User: A tryptophan sits on a helix in the binding site of my target, a DUF2750 domain-containing protein from Mycobacteriales.

Target: MDETSAGAAAAAILDELVGPFYDADGVTGYLGLDGDDLARMVAAEQVIWVPLAGGTPVFPAWQFPDGRWVDERLLTVWQALRRAAEPWTAACWMCAPSADLDDQTAITYLTRGPRDPRRLDTVLARASEDGARWLQ

Starting nanobody: QVQLVESGGGLVQAGGSLRLSCAASGYTPNIIMLGWYRQAPGKERELVAGIVMLNRRTYYADSVKGRFTISRDNAKNTVYLQMNSLKPEDTAVYYCAAIDADKLFPLYWGQGTQVTVSS

This is the structural model for those sequences.
């Protein structure tokens, strides 16, 4: 009861916050990869992913805002967060609006605004600060 | 290890209010969400209210929307459940739970606090 029902409600909240998601077949079809390639990308943090309850990775759609590949700026932020946090914590961080980012998420701030390198620097500085606090 | 201690339960007349507290110690960034669950006799535990730690997004079960409010005191690592307009059907043991980012289910539970609403 508590592992199934209690976990299902929490997972639904997180799915709404971070989703929608592609499964592995969706990503491999979209990017022209095979399953071994995707598994290597997951292991190398070359794609943004979160595990379902059984461990199966799923892939937030927002990482592909305009193209065929993971947005490089979002991936850089992801990799910085992953040094200090599990995938769901890192993904939730990226989806959290912040006053320091004009009340936008890191995703919107980087992908929907001017292509200014200072924006990435700002997001990375904040990711590093939070990551350092998490490791204390 | 994360430890959770609930307090604030008790007996109250219908229409009254109570405020539950959940003090968290041993906090880790792997705790993605804190939730209040309740279990009435003979029933399954159910999520009543939750708060996502990083973005302060809140969740409420339909049966408590407008009556219950979850909030967080960052300075004290404490989460509160303000329960207003209490009804006899709110009678239950209320548990604070911490949802782990790796396993995506409540990994840590408090001991529970009894809430009894008399008619």
């Amino acid at each position: 009861m508590d592992e199934t029902s209690a976990g299902a409600a929490a997972a639904a909240i997180l799915d709404e916050l971070v989703g929608p998601f592609y499964d592995a077949d969706g990503v491999t079809g979209y990017l022209g990869l095979d399953g071994d390639d995707l598994a290597r990308m997951v292991a190398a943090e070359q794609v943004i992913w979160v595990p379902l309850a059984g461990g199966t990775p799923v892939f937030p759609a927002w990482q592909f805002p305009d193209g065929r590949w993971v947005d490089e700026r979002l991936l850089t932020v992801w990799q910085a967060l992953r040094r200090a946090a599990e995938p769901w914590t890192a993904a939730c961080w990226m989806c959290a609006p912040s006053a320091d980012l004009d009340d936008q998420t890191a995703i919107t701030y980087l992908t929907r605004g001017p292509r200014d390198p200072r924006r990435l620097d700002t997001v990375l500085a904040r990711a590093s600060e939070d990551g350092a606090r998490w490791l204390q | 290890q994360v430890q959770l201690v609930e307090s604030g339960g008790g007996l109250v007349q219908a229409g009254g209010s109570l405020r539950l507290s959940c003090a968290a110690s041993g906090y880790t960034p792997n705790i993605i969400m804190l939730g209040w669950y309740r279990q009435a006799p003979g029933k399954e535990r159910e999520l009543v209210a939750g708060i996502v730690m990083l973005n302060r997004r809140t969740y409420y079960a339909d049966s408590v929307k407008g009556r219950f409010t979850i909030s967080r005191d960052n300075a004290k690592n404490t989460v509160y459940l303000q329960m207003n307009s209490l009804k006899p059907e709110d009678t239950a043991v209320y548990y604070c739970a911490a949802i782990d980012a790796d396993k995506l289910f409540p990994l840590y539970w408090g001991q529970g606090t009894q809430v009894t609403v008399s008619s």

Reply: All structures and binding effects here come from computation, not measurement. Each mutant builds on the template, the best design so far. Mutations are in the nanobody, and the residues they touch are the target's. Numbering is sequential, without an antibody scheme.

User: What about isoleucine 32 to methionine, leucine 104 to glycine and phenylalanine 105 to tyrosine? In CDR1, Ile32 touches Leu14, Trp88 and Cys92. In CDR3, Leu104 touches Leu52 and Trp88, while Phe105 grazes Glu3 and Gly7.

Reply: This mutant underperforms badly in silico. No reliable pose emerges, so the cause is unclear.

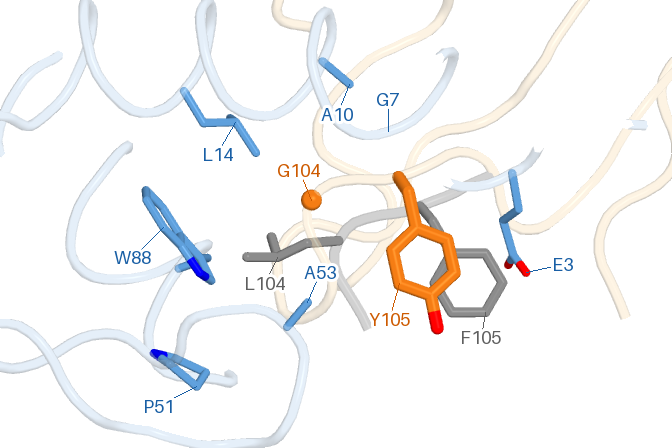
Leucine 104 to glycine and phenylalanine 105 to tyrosine (old gray, new orange), with target Gly7, Leu14 and Trp88 in blue. These views use one predicted model apiece and draw its polar contacts as dashes; the text counts only contacts that most of the models share.

User: And asparagine 30 to leucine with phenylalanine 105 to isoleucine? CDR1's Asn30 only brushes Glu86 and Thr89.

Reply: The modelled interaction gets weaker, leaving no dependable structure to interpret.

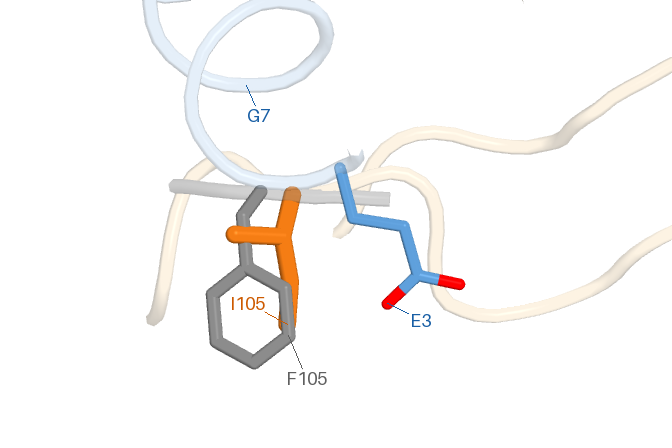
Phenylalanine 105 to isoleucine, near target Glu3 and Gly7.

User: Isoleucine 32 to threonine with leucine 54 to isoleucine? CDR2's Leu54 rests on Thr89, Cys92 and Trp93.

Reply: Expected affinity falls sharply. The pose is uncertain, but both mutations may disturb nonpolar packing around target Cys92.

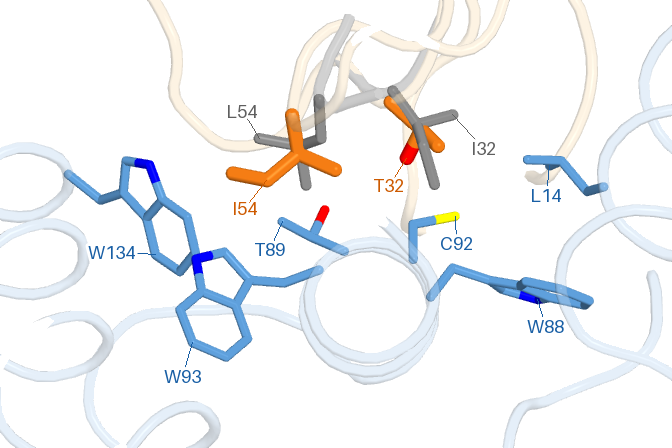
Leucine 54 to isoleucine and isoleucine 32 to threonine, near target Trp88, Cys92 and Trp93.

User: Proline 29 to serine, isoleucine 32 to tyrosine and valine 52 to methionine? Pro29 touches Trp134 and hydrogen-bonds through its backbone to Thr89; Val52 skims Ile13 and Leu17.

Reply: The modelled interaction gets much weaker, without a convincing pose. Every mutant replacing nanobody Ile32 fares badly, suggesting a close fit, though none isolates it.

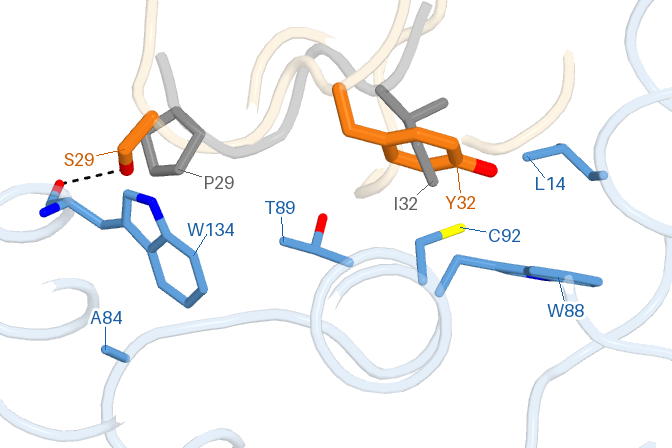
Isoleucine 32 to tyrosine and proline 29 to serine, near target Trp88, Thr89 and Trp134.

User: Leucine 54 to phenylalanine with aspartate 102 to arginine? CDR3's Asp102 lies near the similarly charged Glu86.

Reply: This outperforms in silico and becomes the template. Phe54 keeps leucine's partners and reaches Trp134, Arg102 rests against Glu86, and nanobody Tyr59 gains a hydrogen bond to Glu16. Broader aromatic packing and relief of charge repulsion could both contribute.

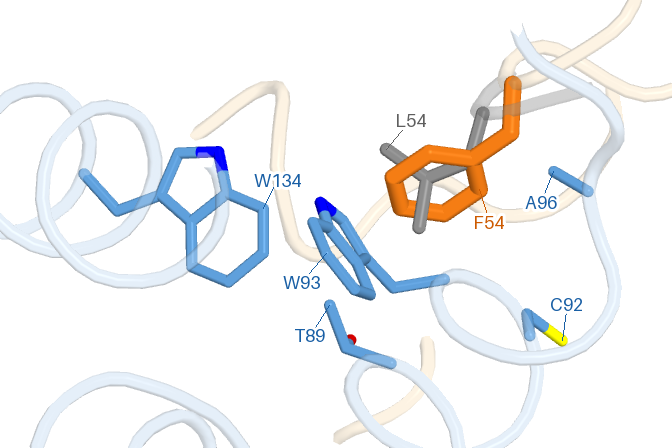
Leucine 54 to phenylalanine, near target Cys92, Trp93 and Trp134.

User: Lysine 103 to tyrosine with leucine 104 to glycine? Lys103 has no lasting partner; Leu104 now touches Leu14 and Trp88.

Reply: The pair is expected to reduce affinity. Tyr103 meets Gly55, Gly104 just brushes Ala53, and nanobody Tyr59 loses Glu16. Packing lost around target Trp88 may go uncompensated.

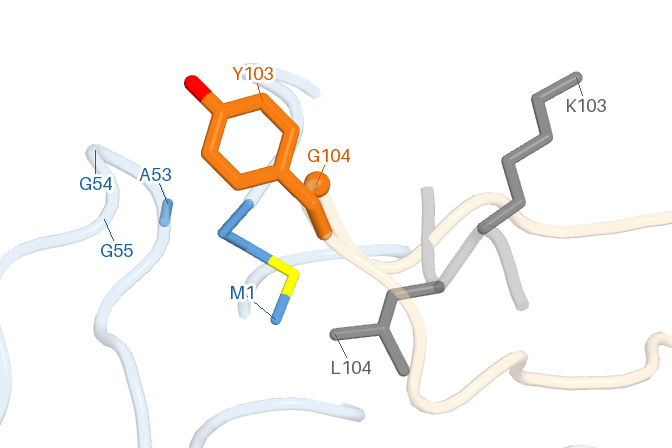
Leucine 104 to glycine and lysine 103 to tyrosine, near target Ala53 and Gly55, with the old binder overlaid on the new pose.

User: Isoleucine 99 to leucine alone? This CDR3 residue touches Ala10 and Leu14.

Reply: The modelled interaction gets stronger, and the mutation is kept. Leu99 retains only Leu14, so the contacts don't explain the gain. Perhaps branching farther from the backbone fits better.

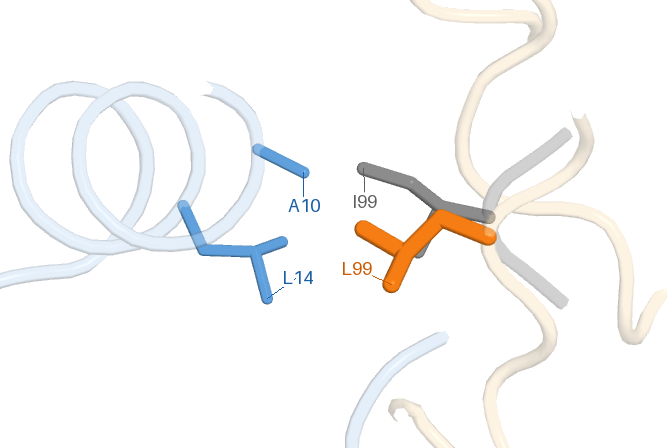
Isoleucine 99 to leucine, near target Ala10 and Leu14.

User: Arginine 57 to proline, leucine 99 to isoleucine and phenylalanine 105 to tyrosine? CDR2's Arg57 forms a salt bridge with Glu16; Phe105 now covers Gly7, Ala10 and Ala11.

Reply: Together they underperform in silico. Pro57 meets Leu17, Ile99 shifts to Ala10, and Tyr105 merely grazes Gly7. Losing the salt bridge plausibly hurts, as does undoing the previous gain.

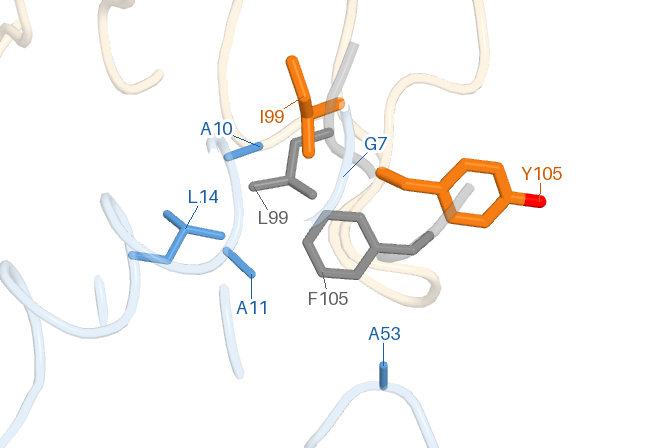
Phenylalanine 105 to tyrosine and leucine 99 to isoleucine, near target Gly7, Ala10 and Leu14.

User: Asparagine 30 to aspartate with valine 52 to histidine? Asn30 still brushes Glu86, and Val52 now leans on Leu17.

Reply: Predicted affinity drops steeply, and the pose is unresolved. Aspartate might repel target Glu86, while histidine might crowd a nonpolar spot.

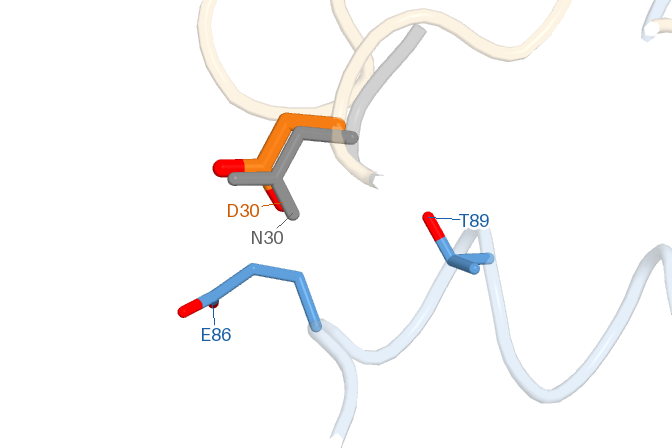
Asparagine 30 to aspartate, near target Glu86 and Thr89.

User: Leucine 107 to lysine? Leu107, in CDR3, sits against Ala6.

Reply: The modelled interaction gets far weaker. Lys107 finds no stable partner, nanobody Phe105 loses Ala10 and Ala11, and nanobody Ile32 loses Cys92. A charge probably suits this alanine-rich helix poorly.

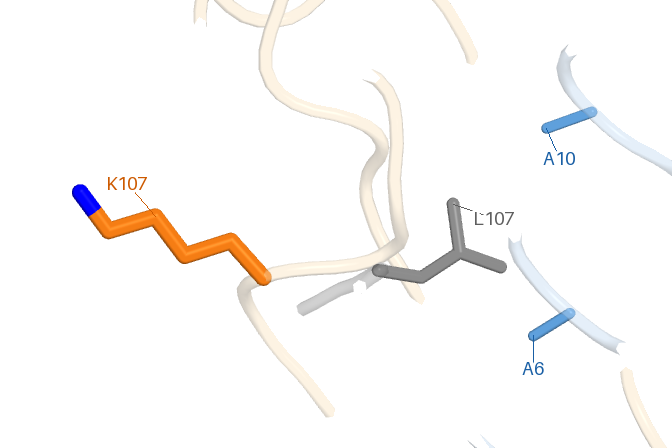
Leucine 107 to lysine, near target Ala6 and Ala10.

User: Proline 29 to valine with leucine 99 to isoleucine? Pro29 holds Thr89 and Trp134; Leu99 touches Leu14.

Reply: It underperforms in silico. Val29 keeps Trp134 but loses the backbone hydrogen bond, and Ile99 moves to Ala10. The reversion alone might account for this.

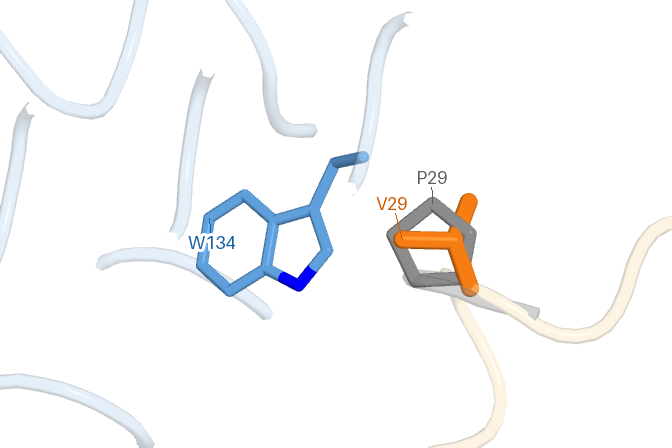
Proline 29 to valine, beside target Trp134.

User: Asparagine 30 to glycine, beside Glu86, with phenylalanine 105 to asparagine, on the alanine-rich helix?

Reply: These are expected to reduce affinity greatly. No trustworthy pose forms; a looser CDR1 or lost hydrophobic surface could be responsible.

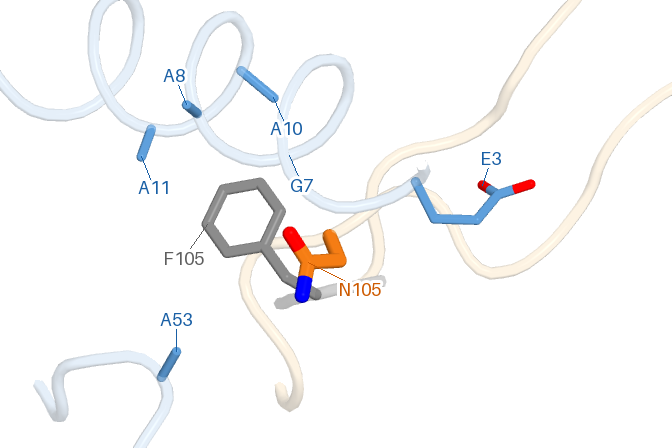
Phenylalanine 105 to asparagine, near target Gly7, Ala10 and Ala11.

User: Arginine 57 to glutamate with alanine 101 to proline? Arg57 pairs with Glu16, and CDR3's Ala101 touches Trp88.

Reply: The mutant underperforms heavily in silico. Glu57 only skims Leu17 and Pro97, Pro101 meets Glu86 instead of Trp88, and nanobody Pro29 loses its hydrogen bond. Reversing the charge facing target Glu16 likely hurts, and proline may distort CDR3.

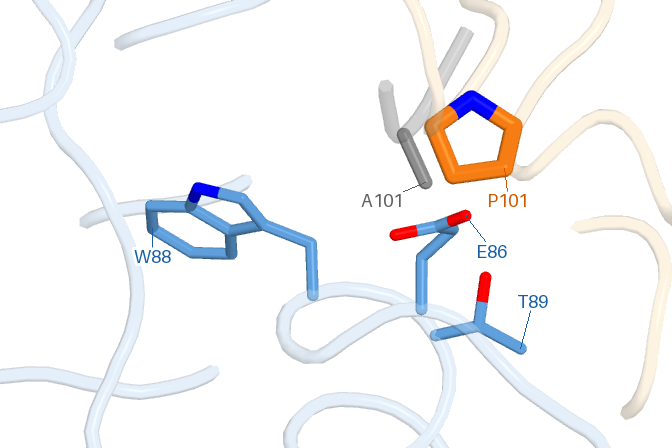
Alanine 101 to proline, near target Glu86 and Trp88.

User: Leucine 104 to arginine, where leucine touches Leu14 and Trp88?

Reply: Predicted binding gets much weaker, with no credible pose. This hydrophobic patch probably cannot accommodate a long, charged side chain.

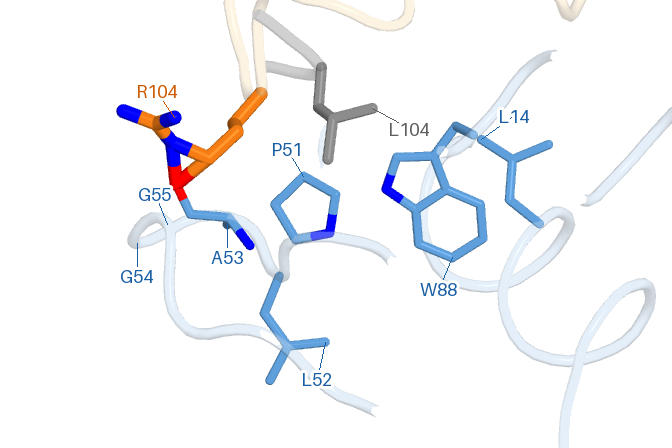
Leucine 104 to arginine, near target Leu14, Pro51 and Trp88.

User: Valine 52 to leucine, leucine 104 to glycine and phenylalanine 105 to valine? Their partners include Leu17, Trp88 and Ala10, respectively.

Reply: The modelled interaction weakens. Leu52 keeps Leu17, Gly104 grazes Ala53, and Val105 scarcely reaches Leu14, Pro51 and Trp88. Valine seems too short to fill the vacated space.

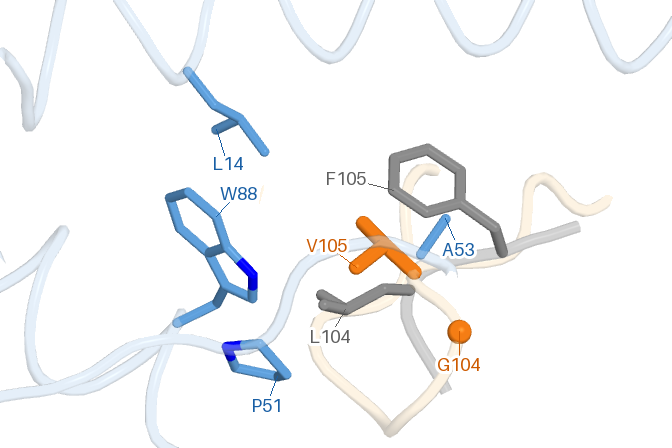
Phenylalanine 105 to valine and leucine 104 to glycine, near target Leu14 and Trp88, with the old binder overlaid on the new pose.

User: Asparagine 55 to tyrosine with leucine 99 to histidine? CDR2's Asn55 touches Ala96; Leu99 touches Leu14.

Reply: A large loss of affinity is expected. The pose is unreliable, though tyrosine's bulk or histidine's polarity could be at fault.

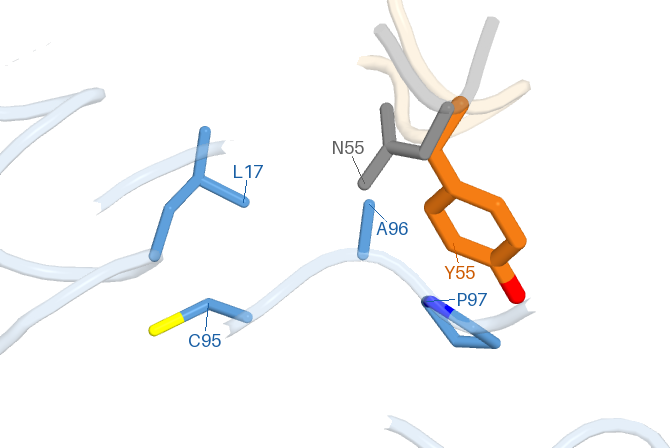
Asparagine 55 to tyrosine, near target Ala96 and Pro97.

User: Methionine 33 to leucine with arginine 102 to lysine? CDR1's Met33 touches Ala10 and Ile13; Arg102 touches Glu86.

Reply: This is expected to enhance affinity, and both mutations join the template. Each keeps its partners, while nanobody Leu107 gains Ala10 and nanobody Ile32 loses Leu14. These shifts offer no clear explanation.

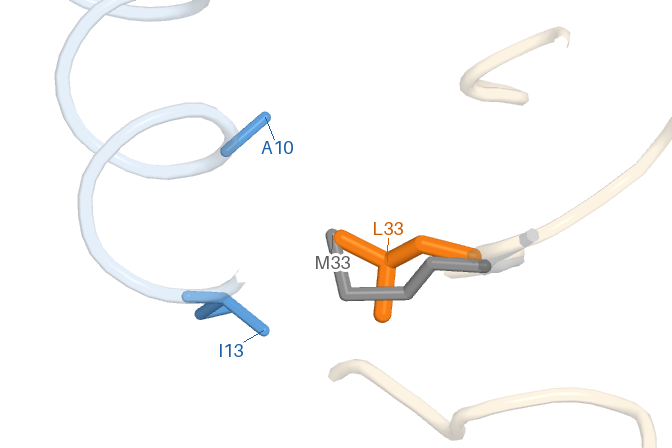
Methionine 33 to leucine, near target Ala10 and Ile13.

User: Methionine 53 to valine, leucine 104 to glycine and phenylalanine 105 to leucine? CDR2's Met53 lacks a regular partner, Leu104 now touches Pro51 and Trp88, and Phe105 covers Gly7, Ala10 and Ala11.

Reply: The combination outperforms in silico and becomes the template. Val53 stays unengaged, Gly104 brushes Ala53, and Leu105 settles on Trp88. Nanobody Asn30 gains hydrogen bonds to Thr89 and the Glu86 backbone, while nanobody Pro29 loses its bond and Lys102 leaves Glu86. Leu105 may take over Leu104's role, which would explain why glycine is tolerated here, though no mutation is isolated.

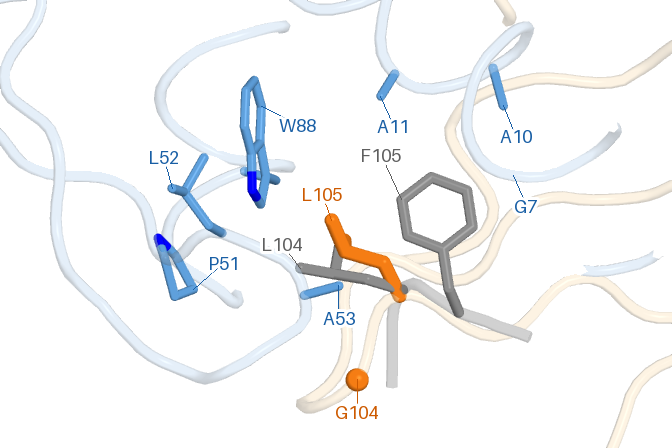
Phenylalanine 105 to leucine and leucine 104 to glycine, near target Ala10, Ala53 and Trp88.

User: Which design is best overall?

Reply: That one, which far outperforms the start in silico. It carries Leu33, Val53, Phe54, Leu99, Lys102, Gly104 and Leu105.

Sequence: QVQLVESGGGLVQAGGSLRLSCAASGYTPNIILLGWYRQAPGKERELVAGIVVFNRRTYYADSVKGRFTISRDNAKNTVYLQMNSLKPEDTAVYYCAALDAKKGLPLYWGQGTQVTVSS

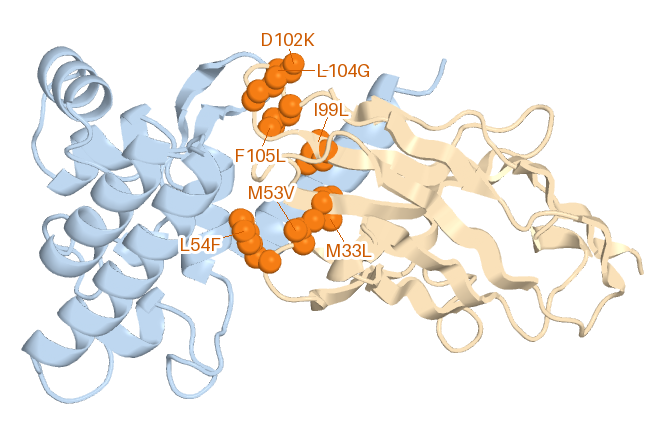
The final complex, with the target pale blue, the nanobody pale orange and side chains differing from the start as orange spheres.

User: What does this target want from a binder?

Reply: The predictions favor hydrophobic side chains against its helices. Nanobody Leu33, Leu99 and Leu107, with framework Tyr37, Leu47 and Trp109, cover the target from Ala6 to Leu14. Nanobody Ile32 bridges Leu14 and Cys92, aromatic Phe54 meets Trp93 and Trp134, and a leucine at 104 or 105 covers Trp88.

Among polar residues, they favor nanobody Arg57 opposite Glu16, Asn30 for hydrogen bonding, and possibly a basic residue at 102. They disfavor positive charge at 104 or 107 and, less certainly, replacing Ile32 or placing acids near target Glu16 and Glu86.